Interviewer: The target is signal peptidase I from Acidobacteriota: MEKELPDDDWFEELAYVCGFREIVRVEGDSMLPALKDGDLVLINPDAEPAVGDIVFARHPFKQSVKIIKRIAEILPDDRYILLGDNLDESTDSRSFGAIARKDILGKAEARIKPEKSDEAPSS

The starting nanobody, numbered sequentially along its chain, is: QVQLVESGGGLVQPGGSLRLSCAASGFTLRDHLASWVRQAPGEGFEWVSSIIDDGRTFDGDSAKGRFTTSRDDAKNTLYLQMSNLQPEDTGVYYCATQKISYTGGSGPSWGQGTQVTVSS

Computed backbone of the complex, before any changes:
Amino acid sequence: MEKELPDDDWFEELAYVCGFREIVRVEGDSMLPALKDGDLVLINPDAEPAVGDIVFARHPFKQSVKIIKRIAEILPDDRYILLGDNLDESTDSRSFGAIARKDILGKAEARIKPEKSDEAPSS
Amino acid sequence: QVQLVESGGGLVQPGGSLRLSCAASGFTLRDHLASWVRQAPGEGFEWVSSIIDDGRTFDGDSAKGRFTTSRDDAKNTLYLQMSNLQPEDTGVYYCATQKISYTGGSGPSWGQGTQVTVSS
């Protein structure tokens, strides 16, 4: 069972305004059902990442590209296997291999869902 | 230059109301998660409320039922409407923002604060 992110709360908001969090918007469906396209995620850049954590990371070969994936495995040489929760819609370590610790920019600590995020967008 | 300027603070009696403003310049406030934070004398910061780009607001315990946060996109200004103020609400009120992005952003920007004093 994949670990879900907590919803935002007073502690995360205070951490955010004090500079201990970054806020990023999720793009795409690679982390379904844990994160939906458009969700906001509070990132802790100082956290020590662990297996099961959702992380904000730099793509190892496309320096300007950032990704949000789950740590599936930590290798003995301090490299990280990242997978999207929605494997069929994810480009991840199955394509680009394990990544170095320096490319993990932070751990996702909490999410803010778009209003009515559990409904399909109305047409 | 990125700038946030709070205003609207002052002295009010218990039960009174104030409307705080935070005028943003140098960036588009709607693209940010924007927050009100306060600090009572001799205390740490307390998160009051936040608003995100789609207009949803999130209230801390101190704000629920009494304070309303809003944003006027045309004026690039954040508001905090406070009602039924009590002496415990005394403090300096700040706005703080950080850009919402797909790639991460810089750290938060803070205004200088505006003093709210609730005293009989």

The structures here are computed rather than measured, so every effect on binding is a prediction.

Should T103I with G104N be avoided in the binder?

Designer: Not necessarily; the pair is predicted to be neutral. In CDR3, Thr103 rests against the target's Lys66, whereas Ile103 meets its Glu22 and Phe56. Position 104 stays peripheral. Nearby, the binder's Ser101 rearranges its hydrogen bonds and Tyr102 loses some packing, so gains and losses may cancel. The starting design remains the current lead.

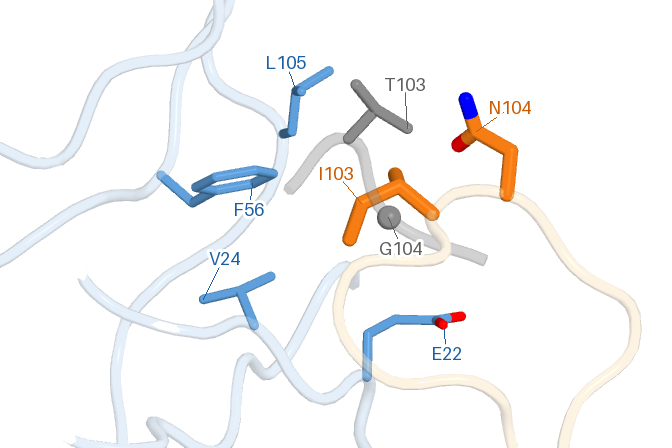
T103I and G104N near target Glu22, Val24, Phe56 and Leu105, with old side chains gray, new ones orange and target residues blue. These views use one predicted model apiece and draw its polar contacts as dashes; the text follows the consensus of the predictions, so the two can differ.

Interviewer: Suppose I100Q is introduced. What happens to binding?

Designer: It is expected to weaken sharply. The binder's Ile100 lies against the target's Ile23, Arg25 and Leu40, and with glutamine no reliable complex emerges. A polar amide probably suits this largely greasy patch poorly.

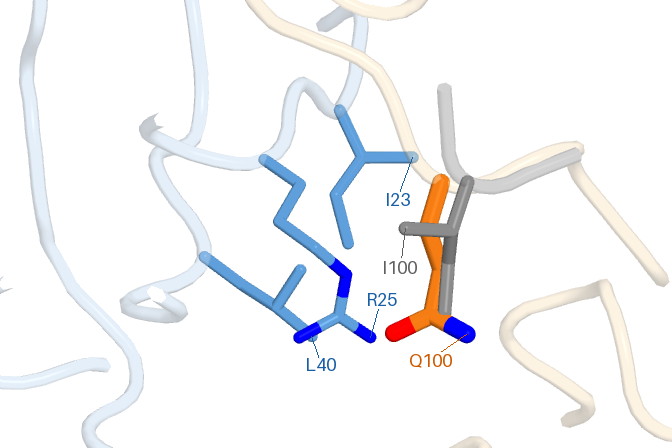
I100Q overlaid on the earlier pose, beside target Ile23, Arg25 and Leu40.

Interviewer: Does S101T impair binding?

Designer: Yes, predicted binding is badly impaired. The binder's Ser101 pairs backbone to backbone with the target's Arg25, and the variant cannot be placed with confidence. Threonine has the same backbone groups, so its extra methyl may crowd the site or alter the loop's shape.

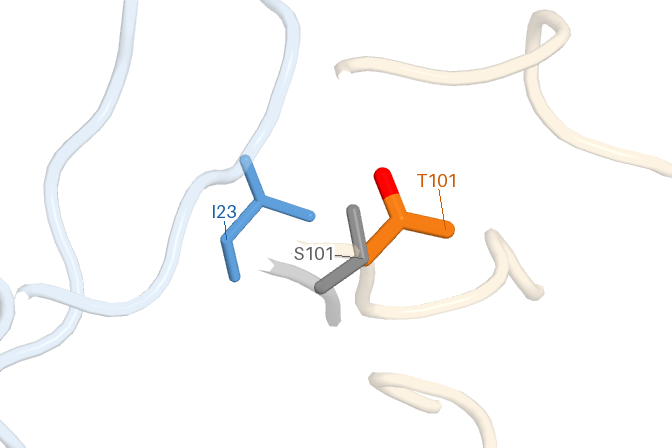
S101T beside target Ile23.

Interviewer: True or false: relative to the current lead, R56Q favors binding.

Designer: False; it strongly disfavors binding in the model. Arg56 in CDR2 hydrogen-bonds to the backbone of the target's Lys113 and lies along its Pro114 and Glu115. The variant has no dependable pose, perhaps because glutamine offers this target loop less reach and surface.

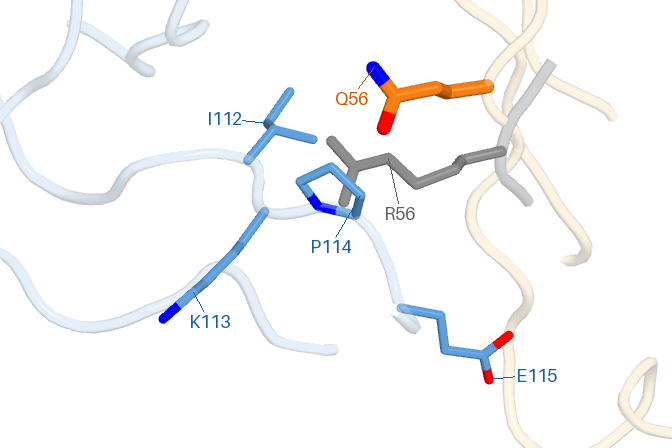
R56Q with target Ile112, Lys113, Pro114 and Glu115.

Interviewer: Where does L33S with R56F stand against the current lead?

Designer: Level with it in predicted binding, so the lead is unchanged. In CDR1, Ser33 still touches and hydrogen-bonds to the target's Tyr16 but lacks leucine's contact with target Ile23. The binder's Phe56 loses arginine's hydrogen bond and only grazes the target, while its Phe58 gains contact with target Asp8. Arginine is therefore replaceable, at least in this combination.

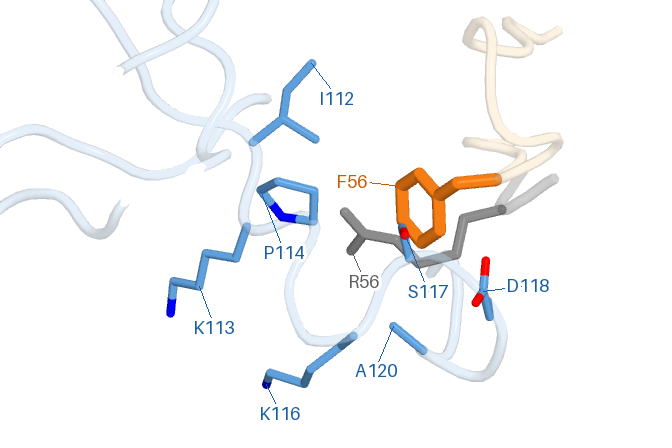
R56F near target Ile112, Lys116, Ser117 and Asp118.

Interviewer: Is the A96F variant worse at binding than the current lead?

Designer: Yes, it is predicted to be far worse. The binder's Ala96 sits against Val17 on a target helix. A phenyl ring probably cannot fit where that methyl does, and no convincing complex forms.

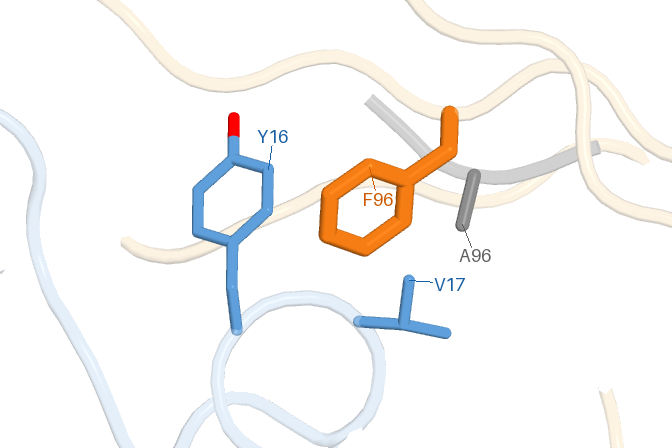
A96F beside target Tyr16 and Val17.

Interviewer: Should T103N be avoided?

Designer: No, it boosts predicted binding and gives a new current lead. The binder's Asn103 leans on the target's Lys66 just as threonine does. An amide is a reasonable neighbor for lysine, but the unchanged contact does not explain the gain.

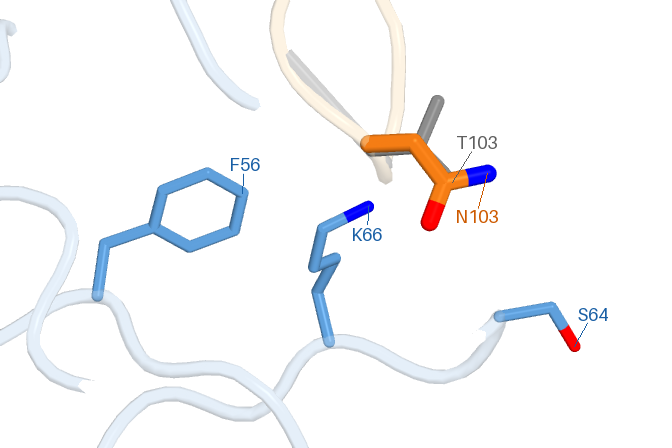
T103N with target Phe56, Ser64 and Lys66.

Interviewer: Suppose S101T is introduced again, now alongside T103N. What happens?

Designer: Binding is expected to weaken, so serine stays. This time the binder's Thr101 keeps the backbone pairing with target Arg25, leaving the loss unexplained by contacts. Threonine trails serine in both backgrounds, which suggests that branching is unwelcome here.

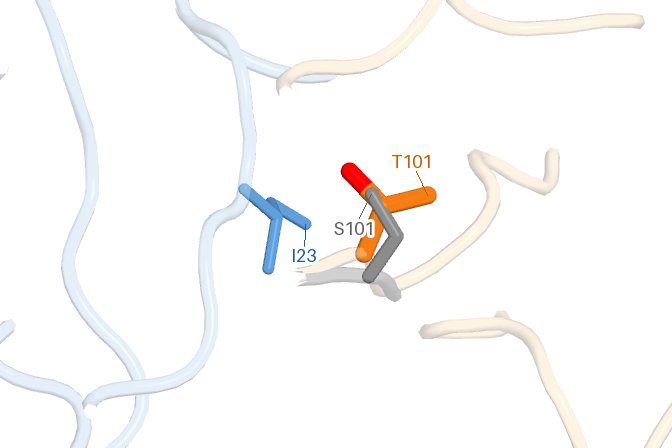
S101T next to target Ile23.

Interviewer: Does D54S impair binding?

Designer: No, it improves computed binding. Asp54 in CDR2 only brushes the target's Pro121, whereas Ser54 settles against target Pro114 and hydrogen-bonds to its backbone. A hydroxyl can donate to that carbonyl and a charged carboxylate cannot, which may explain the gain. The binder's Arg56 also picks up target Lys116. The current lead now carries T103N and D54S.

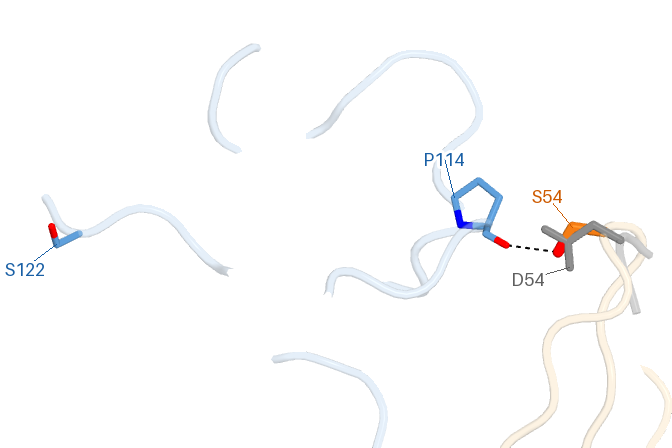
D54S with target Pro114 and Ser122.

Interviewer: True or false: S101D favors binding over that lead.

Designer: False; predicted binding falls steeply. Where the binder's Ser101 pairs with the backbone of target Arg25, aspartate yields no trustworthy pose, despite that arginine's opposite charge. Together with the threonine steps, this suggests little tolerance for anything larger than serine.

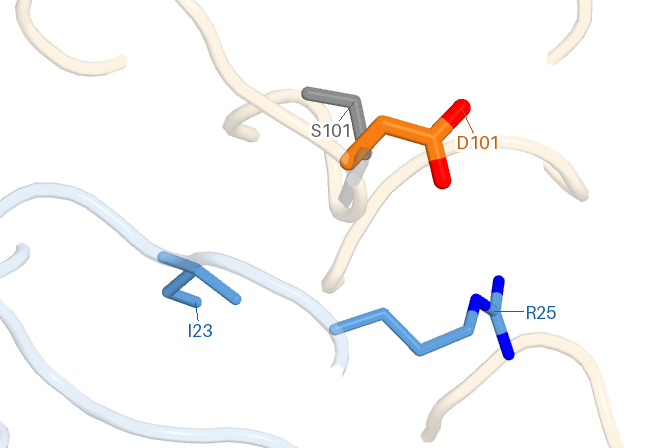
S101D beside target Ile23 and Arg25.

Interviewer: Where does F58N with P108E stand?

Designer: Far behind the current lead in modelled binding. The binder's Phe58 covers target Ile112, and its Pro108 meets target Val17 and Gly19. The variant's placement is uncertain. Both substitutions bring polar groups to nonpolar contacts, so either or both could be responsible.

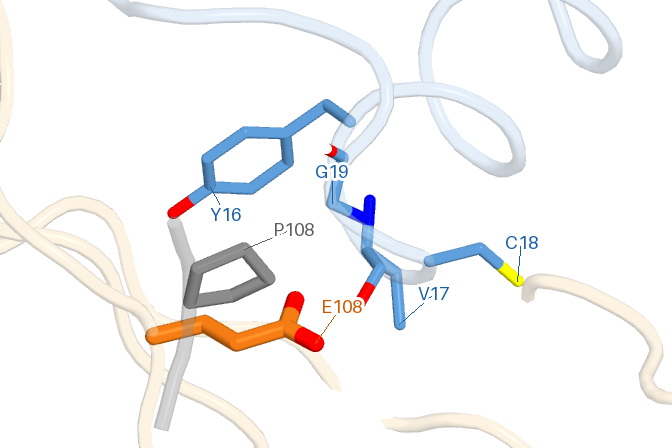
P108E near target Tyr16, Val17, Cys18 and Gly19.

Interviewer: Is the variant with L33P and S54T worse than the current lead?

Designer: Yes, much worse by prediction, with no settled pose. The binder's Leu33 touches target Tyr16 and Ile23 and hydrogen-bonds to that tyrosine through its own backbone, which proline could disrupt. Threonine might also disturb the fit of binder Ser54 against target Pro114. This step cannot separate the two effects.

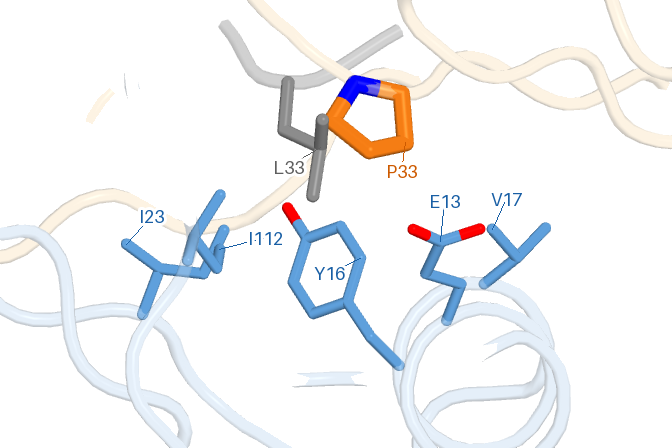
L33P among target Glu13, Tyr16, Val17, Ile23 and Ile112.

Interviewer: Should S50Q be avoided?

Designer: Yes, predicted binding drops a long way. Ser50 in CDR2 hydrogen-bonds to the target's Glu13. Glutamine does too, while also pressing against it and bonding to target Asp8, so the contacts do not account for the loss. Fitting a longer polar side chain here may cost more than those interactions return.

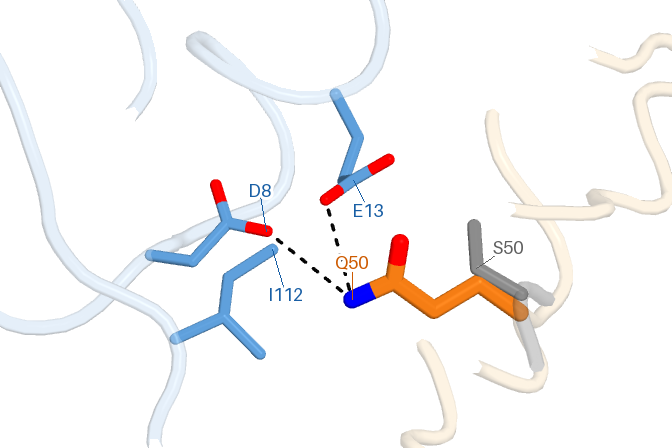
S50Q with target Asp8, Glu13 and Ile112.

Interviewer: Suppose S35W and T97H are introduced together. What happens to binding?

Designer: It is expected to weaken greatly, so neither is kept. The binder's Ser35 skims target Glu13, Tyr16 and Val17, and its Thr97 just reaches that tyrosine. With the larger rings, no credible complex emerges. Light contact need not mean spare room, though neither substitution can be blamed alone.

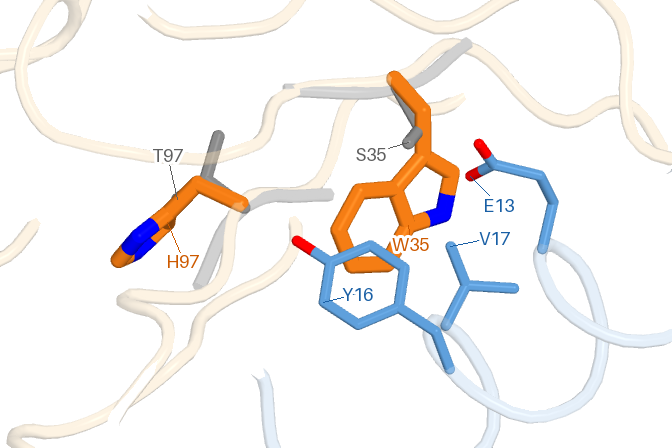
S35W and T97H overlaid on the earlier pose, by target Glu13, Tyr16 and Val17.

Interviewer: Does S35A with F58L impair binding?

Designer: No, the pair improves predicted binding and joins the current lead. The binder's Ala35 skims the same helix as serine, and its Leu58 keeps phenylalanine's contact with target Ile112. Elsewhere, binder Trp47 gains target Leu14 and binder Ser101 adds backbone pairing with target Ile23, while binder Gln98 loses hydrogen bonds to target Tyr16 and Ile23. Smaller nonpolar side chains may let the surfaces settle together, but the credit belongs to the pair.

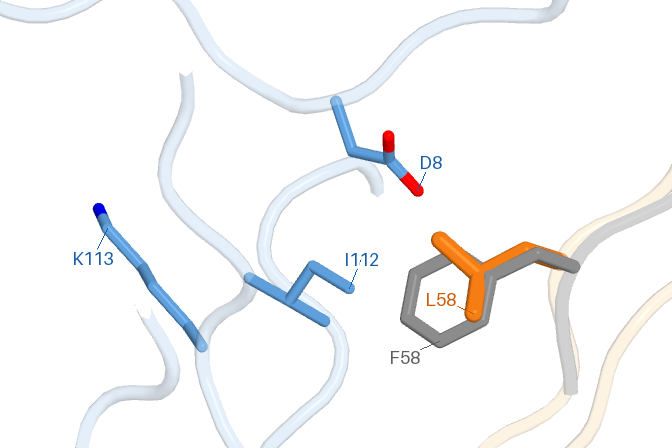
F58L with target Asp8, Ile112 and Lys113.

Interviewer: Which design is best overall?

Designer: The one carrying S35A, D54S, F58L and T103N. It is predicted to bind far better than the start, with a confidently modelled interface. Its sequence is: QVQLVESGGGLVQPGGSLRLSCAASGFTLRDHLAAWVRQAPGEGFEWVSSIIDSGRTLDGDSAKGRFTTSRDDAKNTLYLQMSNLQPEDTGVYYCATQKISYNGGSGPSWGQGTQVTVSS

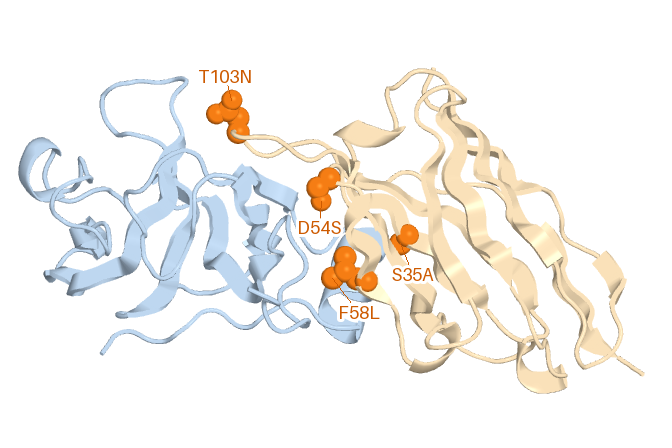
The final complex, with the target pale blue, the binder pale orange and the side chains changed from the start as orange spheres.

Interviewer: What does this target want from a binder?

Designer: The predictions favor close nonpolar cover of the target helix from Trp10 to Val17, supplied by the binder's Leu33, Trp47, Ala96, Pro108 and Trp110, with a short hydrogen-bonding Ser50 facing target Glu13.

Along the target's strand, they favor a hydrophobic Ile100 and a small Ser101 in CDR3, the latter pairing with the backbone of target Ile23 and Arg25. The binder's Gln98 and Tyr102 flank them, its Asp53 forms a salt bridge with target Arg25, and its Asn103 is preferred to threonine beside target Lys66.

Around the target's Ile112 and Pro114, they favor hydrophobic Ile52 and Leu58 in CDR2, a small hydrogen-bond donor at 54, and arginine over glutamine at 56.

They disfavor added bulk at binder positions 50, 96 and 101, and a polar amide at 100. Large rings at 35 and 97, polar residues at 58 and 108, and proline at 33 with threonine at 54 also look best avoided, though that evidence comes only from paired substitutions.